# Reviewing a minibinder against SdhE

This site on the FAD assembly factor SdhE, from an unclassified Sandarakinorhabdus, posed a mixed chemical problem. Hydrophobic side chains lay beside charged ones and exposed backbone, so a binder had to cover a nonpolar surface without leaving polar groups buried and unpaired.

Target sequence: MSHDHRLRRLNFRAWHRGTKEADLLIGGFATRYAAGWNDAELRWFEAILDEQDVDVMGWAFGTIAVPPAFQGPLMDDLKKLDYVAVAMR

Starting minibinder: MNKKVKALFDIFFEELEEEAASMKDKKERKEAEEVIKKLKEIAEKAIKEGKSLREILKAVLKYAEENGPKPLLRAAYRAALELIALASQ

A model of the two together, with the target as the first chain:
């Protein structure tokens, strides 16, 4: 699967979570950051997409402890929430 | 001064109150209303203590995650994302 095809697929998954709040957060995050990701970062995000959205929301807002497997610079970016205003336009 | 933060949380709680009022199940609506009362107390205290927007949201969302009915928690996440977007303007 090409890198471009993989990005299109994960973007679709990110924006089709089934709730407005999860779409905005996860989809907005992918729209903001995904184009620059390498293979390891793509694998990280694909693993995030397999998690429960309420857990991802809690990690982003800091109400739930982030499992060690998800800790790192991309989780730090998720917690910034700097992509939300753009996503809500 | 905490005027901007208070105004943002007035909007936040108005949205939660609308969600609770829209609940068809009377037991779930009453549960949501009781949780909202606690969330307001938490936010009021944190605002008086000079906590940041993100610190207040964390405290409010943590209580909602632990105590609220799921529809209220979803509304709290939506309202939190909107509040983050408004604060960035």
């Amino acid at each position: 699967m090409s890198h471009d095809h993989r990005l299109r697929r994960l973007n679709f998954r990110a924006w089709h979570r089934g709730t407005k709040e999860a779409d905005l957060l996860i989809g907005g995050f992918a729209t903001r950051y995904a184009a620059g990701w390498n293979d390891a970062e793509l694998r990280w995000f694909e693993a995030i997409l397999d998690e429960q959205d309420v857990d991802v929301m809690g990690w982003a807002f800091g109400t739930i402890a982030v499992p060690p497997a998800f800790q790192g610079p991309l989780m730090d970016d998720l917690k910034k929430l700097d992509y939300v205003a753009v996503a809500m336009r | 001064m905490n005027k901007k933060v208070k105004a943002l949380f007035d909007i936040f709680f108005e949205e939660l109150e609308e969600e609770a009022a829209s609940m068809k199940d009377k037991k779930e609506r009453k549960e949501a209303e009781e949780v909202i009362k606690k969330l307001k107390e938490i936010a009021e205290k944190a605002i008086k203590e000079g906590k940041s927007l993100r610190e207040i949201l964390k405290a409010v969302l943590k209580y909602a995650e632990e105590n609220g009915p799921k529809p209220l928690l979803r509304a709290a996440y939506r309202a939190a994302l909107e509040l983050i977007a408004l604060a960035s303007q």

The 89-residue binder met the site with its third and fourth helices. All structures and outcomes here were computed predictions about the interface, and none was measured.

## 1. E65->P

Binder E65, in helix 3, packed against target T63 and hydrogen-bonded to it. With the starting design, the first incumbent, as the baseline, E65->P sharply lowered predicted affinity. Proline made no lasting target contact, and probably strained the helix as well as removing the bond.

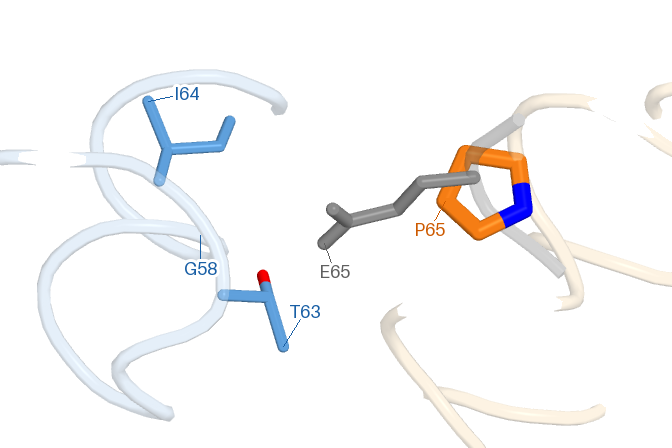
E65->P near target G58, T63 and I64, with the old side chain gray, the new one orange and target residues blue. Here and below, any dashes link polar atoms that lie close in one sampled model; only those that persist from model to model count as bonds in the text.

## 2. K58->Y + L81->K

Binder K58 lay against target G62, while binder L81, in helix 4, touched target E21, L25, F61 and V84. Here the pair greatly lowered predicted binding. The variant could not be placed reliably on the target. Burying lysine's charge among nonpolar groups was a plausible cause, although neither substitution was isolated.

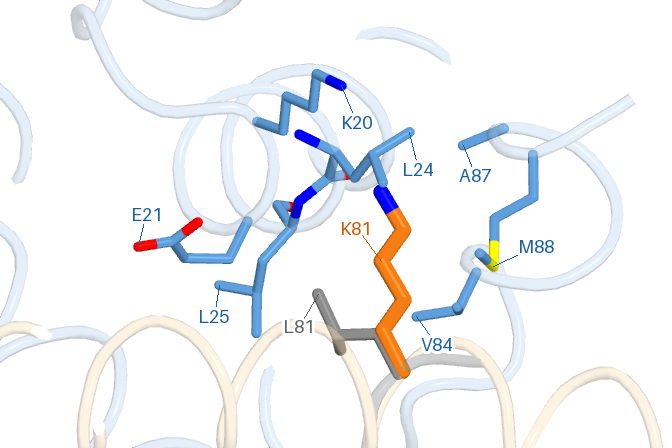
L81->K laid onto the earlier pose, near target E21, L24, L25 and V84.

## 3. L61->I + Y77->F

Binder L61, in helix 3, touched target F61, and Y77, in helix 4, touched target E21, M57 and F61. Against the target, this form was predicted to perform better than the incumbent, and both substitutions were carried forward.

F77 kept tyrosine's partners, while I61 added target T63. Binder I84 gained target F61, and E65 stopped packing against T63. The nonpolar fit around F61 may have improved, but neither substitution could be credited alone.

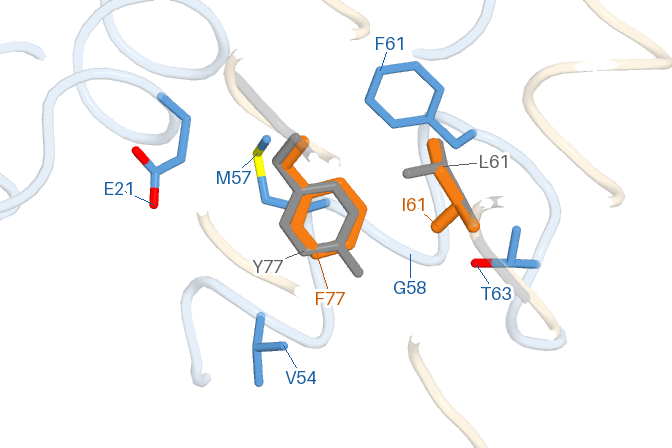
L61->I + Y77->F with target E21, M57, F61 and T63.

## 4. L81->V

Binder L81 still sat among target E21, L25, F61 and V84. Relative to the incumbent, L81->V lowered predicted affinity by a wide margin. Valine touched target L24 instead of L25, and binder F77 and E65 lost contacts, including the hydrogen bond to target T63. The shorter side chain probably filled this space poorly, despite some new packing elsewhere.

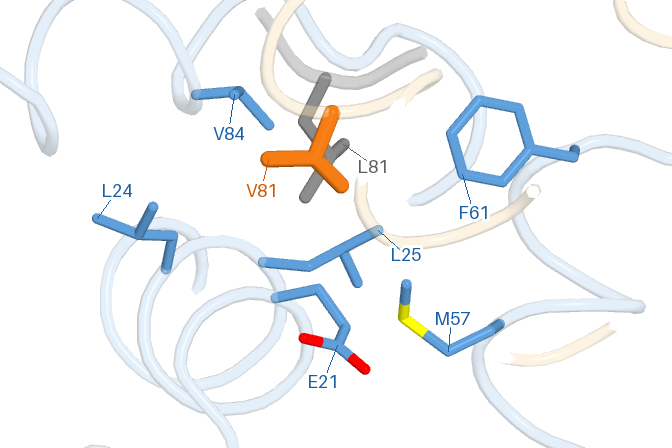
L81->V among target E21, L24, L25, F61 and V84.

## 5. R74->H

In the incumbent, R74 of helix 4 rested against target E21. Here R74->H raised predicted binding, and it joined I61 and F77 in the new incumbent. Histidine hydrogen-bonded to E21, suggesting that its compact ring presented a donor to the carboxylate better than flexible arginine did.

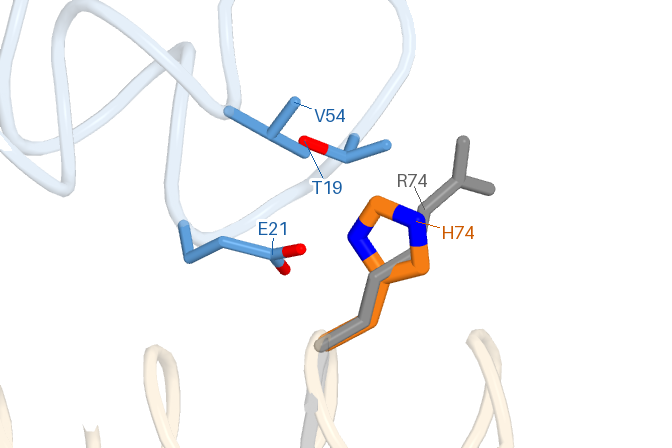
R74->H beside target T19, E21 and V54.

## 6. S88->Q

Binder S88, near the end of helix 4, only grazed target A85. The S88->Q form was predicted to perform on a par with the incumbent and was not kept. Glutamine packed against target A85 and hydrogen-bonded to the backbone of target L81. The cost of ordering a flexible side chain may have offset these gains.

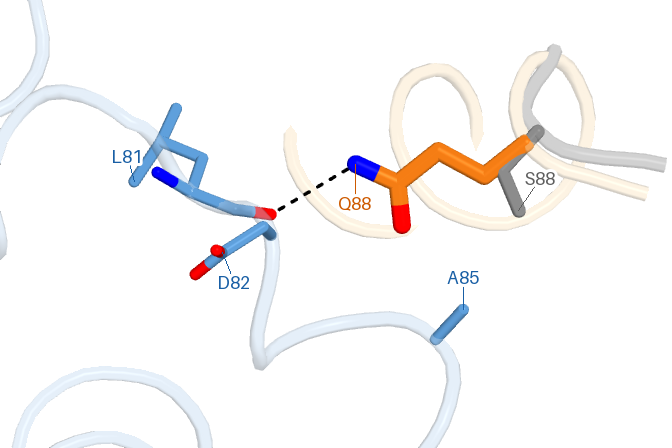
S88->Q near target L81, D82 and A85.

## 7. E15->Q + A80->G

Binder E15, in helix 1, had no stable target contact, whereas A80, in helix 4, touched target F61. Together the substitutions kept predicted affinity at baseline, and the incumbent stayed. Q15 remained off the interface and G80 only brushed F61. Binder F77 gained target G58 as E65 lost target I64, so small changes may have balanced.

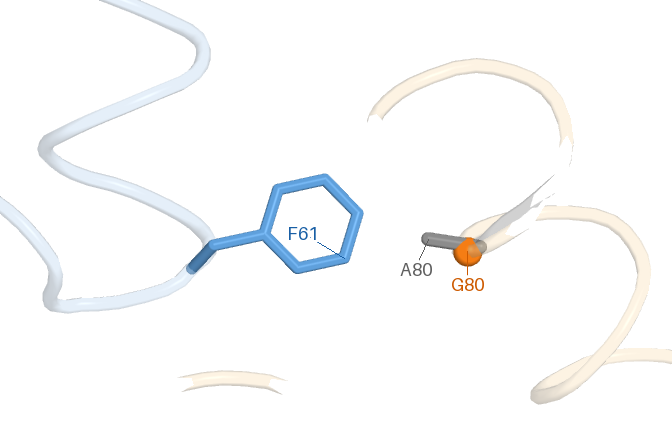
A80->G beside target F61.

## 8. E65->K + L81->V

Binder E65 hydrogen-bonded to target T63 and touched I64, while binder L81 met target E21, L25, F61 and V84. Here the pair lowered predicted binding.

K65 retained only I64, and V81 gained target L24 but lost L25 and V84. Binder H74 lost its bond to target E21, although E82 formed a salt bridge with target K20. Lost hydrogen bonds and poorer packing probably outweighed the gains. Valine alone had faced a different incumbent, so the milder drop did not establish a benefit from lysine.

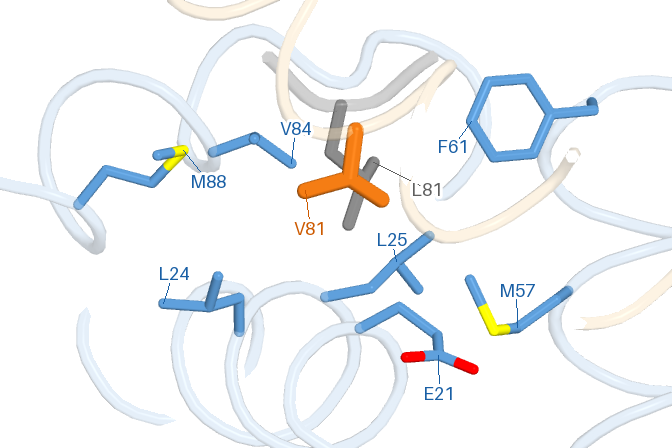
L81->V with target E21, L24, L25, F61 and V84.

## 9. R54->I + F77->I

Binder R54, in helix 3, hydrogen-bonded to the backbone of target A60 and K79 and touched target L81. Binder F77 met target E21, M57 and F61. This form was predicted to perform far worse than the incumbent.

The binder shifted, with I54 touching target L81 and D82, I77 losing E21, and helix 3 giving up earlier contacts with target G62 and T63. Losing the arginine's bonds, the aromatic ring or both may have unseated it.

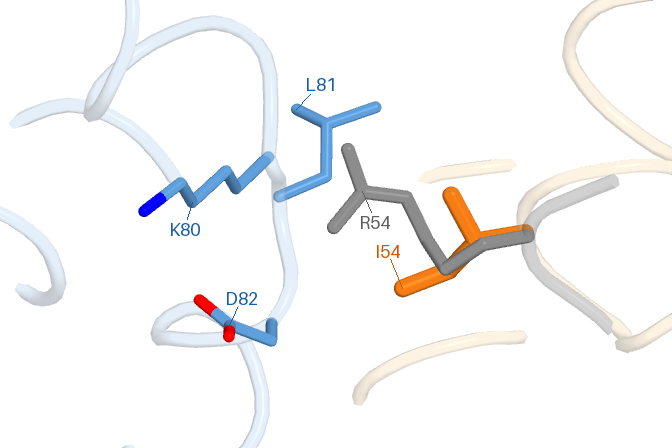
R54->I near target K80, L81 and D82, with the old binder laid onto the new pose.

## 10. K3->P

Binder K3, early in helix 1, made no regular target contact. With the incumbent as the baseline, K3->P left predicted affinity about level and was not adopted. Proline also stayed clear of the target, and was probably tolerated because a helix's first turn needs no backbone amide donor.

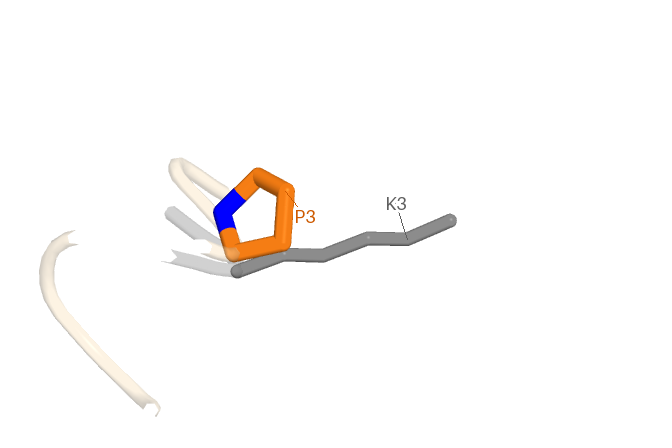
K3->P, with no target residue close enough to draw.

## 11. R54->Q

Binder R54 bridged the backbone of target A60 and K79 while leaning on target L81. Here R54->Q lowered predicted binding. Glutamine bonded to the backbone of target K80 instead, and binder I84 and A85 gained target V84 and M88, respectively. These contacts apparently could not replace arginine's reach and multiple donors.

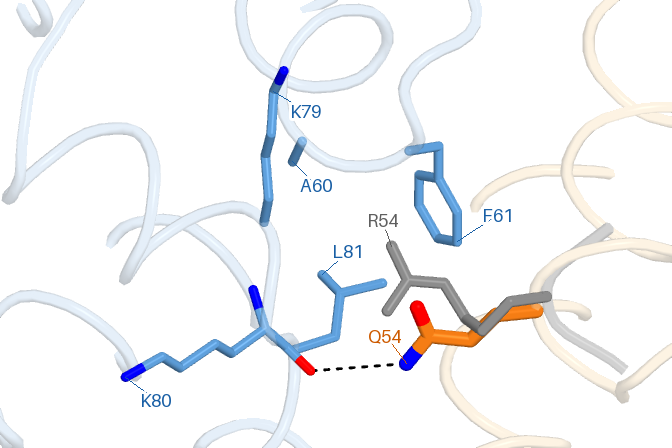
R54->Q near target A60, K79, K80 and L81.

## 12. L57->F + F77->Y

Binder L57, in helix 3, had no persistent target partner, and F77 touched target E21, M57 and F61. Against the target, this form fared far worse than the incumbent in the prediction.

Y77 kept those partners and F57 gained none, but binder R54 lost its bond to target A60. Since the starting design had accommodated tyrosine, crowding within the binder by F57 was a reasonable but unproven suspect.

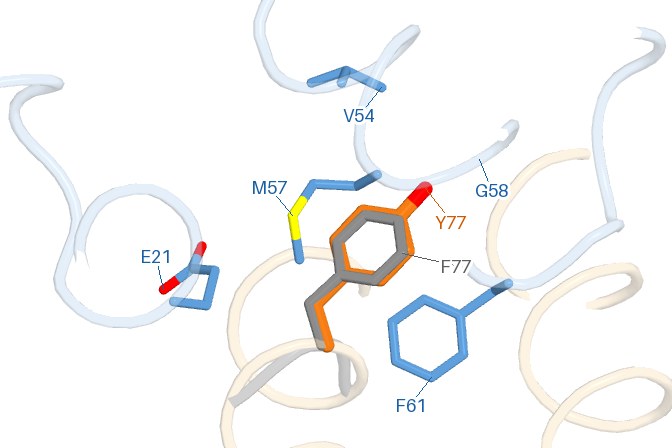
F77->Y with target E21, M57 and F61.

## 13. E41->K + E49->Q

Binder E41 and E49 lay in helix 2, outside the interface. Their substitution kept predicted affinity at the incumbent's level, and neither change was retained. The new residues did not engage the target either, which probably explained why the change in charge mattered little.

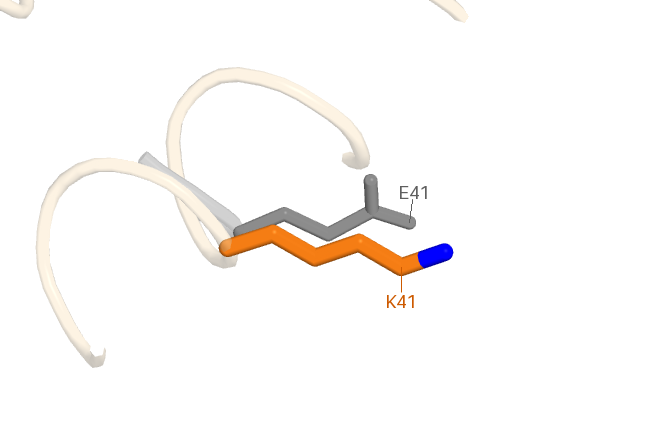
E41->K, with no target residue within drawing range.

## 14. K58->A

Binder K58, in helix 3, rested on target G62. Here K58->A held predicted binding steady, leaving the incumbent in place. Alanine only skimmed target F61 and T63, suggesting that lysine's contact with the loop had contributed little.

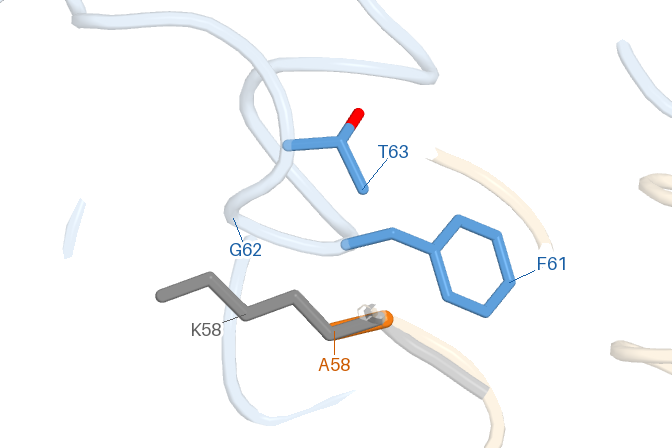
K58->A beside target F61, G62 and T63.

## 15. A80->L

Binder A80 set its methyl group against target F61. The A80->L form was predicted to perform far worse than the incumbent. Leucine still touched F61, but binder R54 lost its bond to target A60. The added bulk probably hindered the close approach that alanine and glycine allowed.

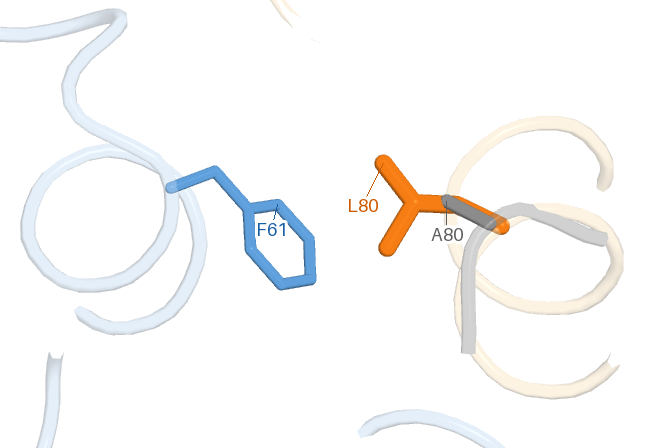
A80->L beside target F61.

## 16. F13->L

Binder F13, in helix 1, had no sustained target contact. Compared with the incumbent, F13->L kept predicted affinity at baseline and was not carried forward. Leucine likewise stayed off the interface and apparently left the binding face undisturbed.

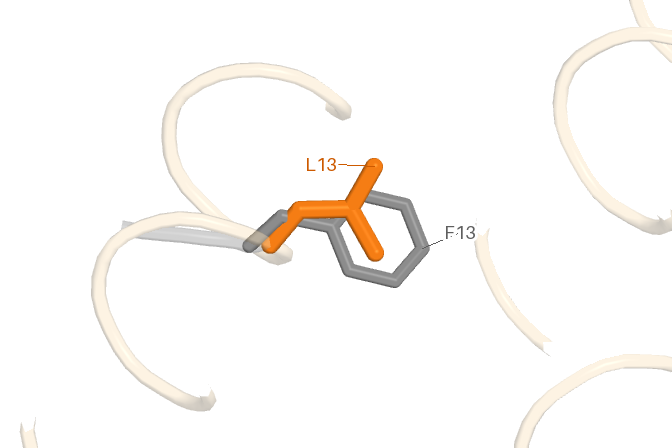
F13->L, with no target residue near enough to show.

## 17. A80->G

Binder A80, which touched target F61, was now changed to glycine on its own. Here predicted binding held steady, and the incumbent remained. G80 made only glancing contact with F61, and binder E65 lost target I64. As in variant 7, the methyl group seemed dispensable.

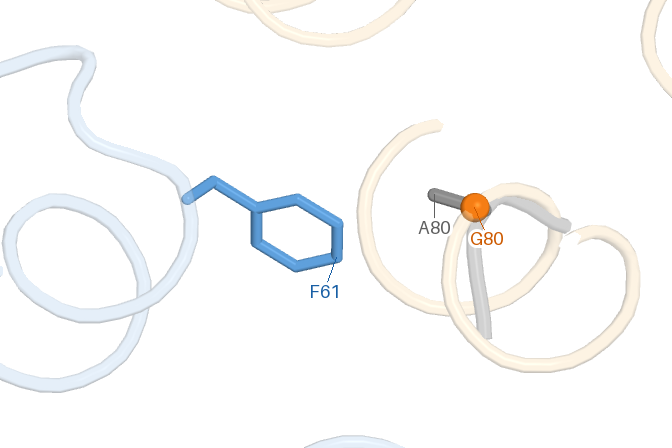
A80->G next to target F61.

## 18. L81->K + I84->F

Binder L81 contacted target E21, L25, F61 and V84, while I84, a helical turn away, touched target F61 and L81. This form was predicted to perform far worse than the incumbent, and no dependable binding arrangement emerged. Variant 2 had shared both the lysine and this result, pointing to buried charge, though the larger F84 may have contributed.

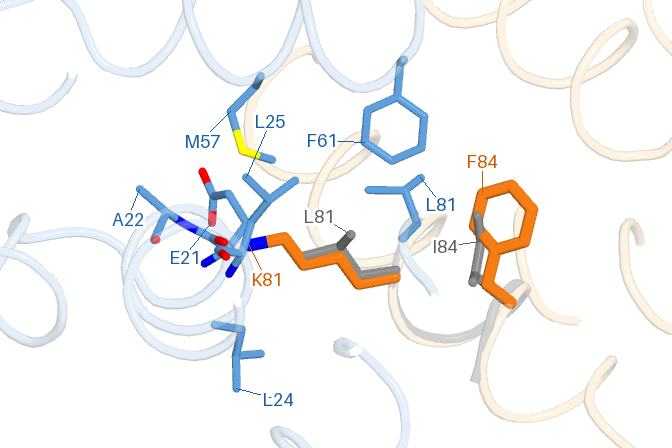
L81->K + I84->F laid onto the earlier pose, near target E21, L25, F61 and L81.

## What the predictions favored

The best design carried L61->I + R74->H + Y77->F. It had a confidently modelled interface and was predicted to bind better than the start.

Final sequence: MNKKVKALFDIFFEELEEEAASMKDKKERKEAEEVIKKLKEIAEKAIKEGKSLREILKAVIKYAEENGPKPLLHAAFRAALELIALASQ

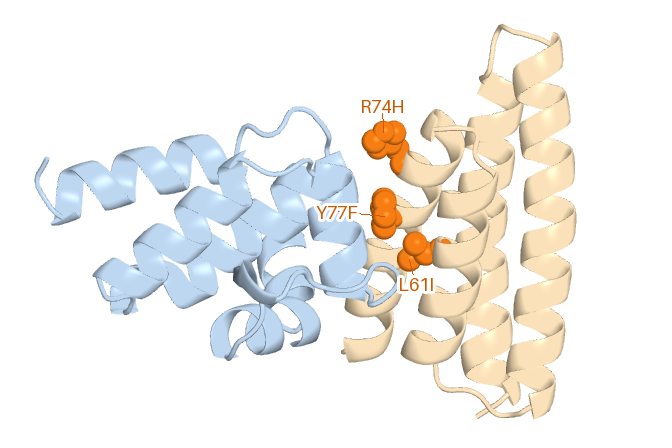
The final complex, with the target pale blue, the binder pale orange and side chains that differ from the start as orange spheres.

The predictions favored a close nonpolar fit around target F61, supplied by binder I61, F77, A80, L81 and I84. Position 80 needed to stay small, and position 81 did best with leucine. The evidence for I61 and F77 came from their joint substitution.

Around that core, the favored binder offered well-placed polar groups: R54 for the backbone of target A60 and K79, H74 for target E21, and E65 for target T63. Binder R78 also formed a salt bridge with E21 but was never varied. Alanine at binder position 58, glutamine at 88 and the substitutions in helices 1 and 2 made little difference.

Within the binder, the predictions argued against bulk at 80, valine or lysine at 81, proline at 65, shorter replacements for R54 and, less certainly, a larger side chain at 57.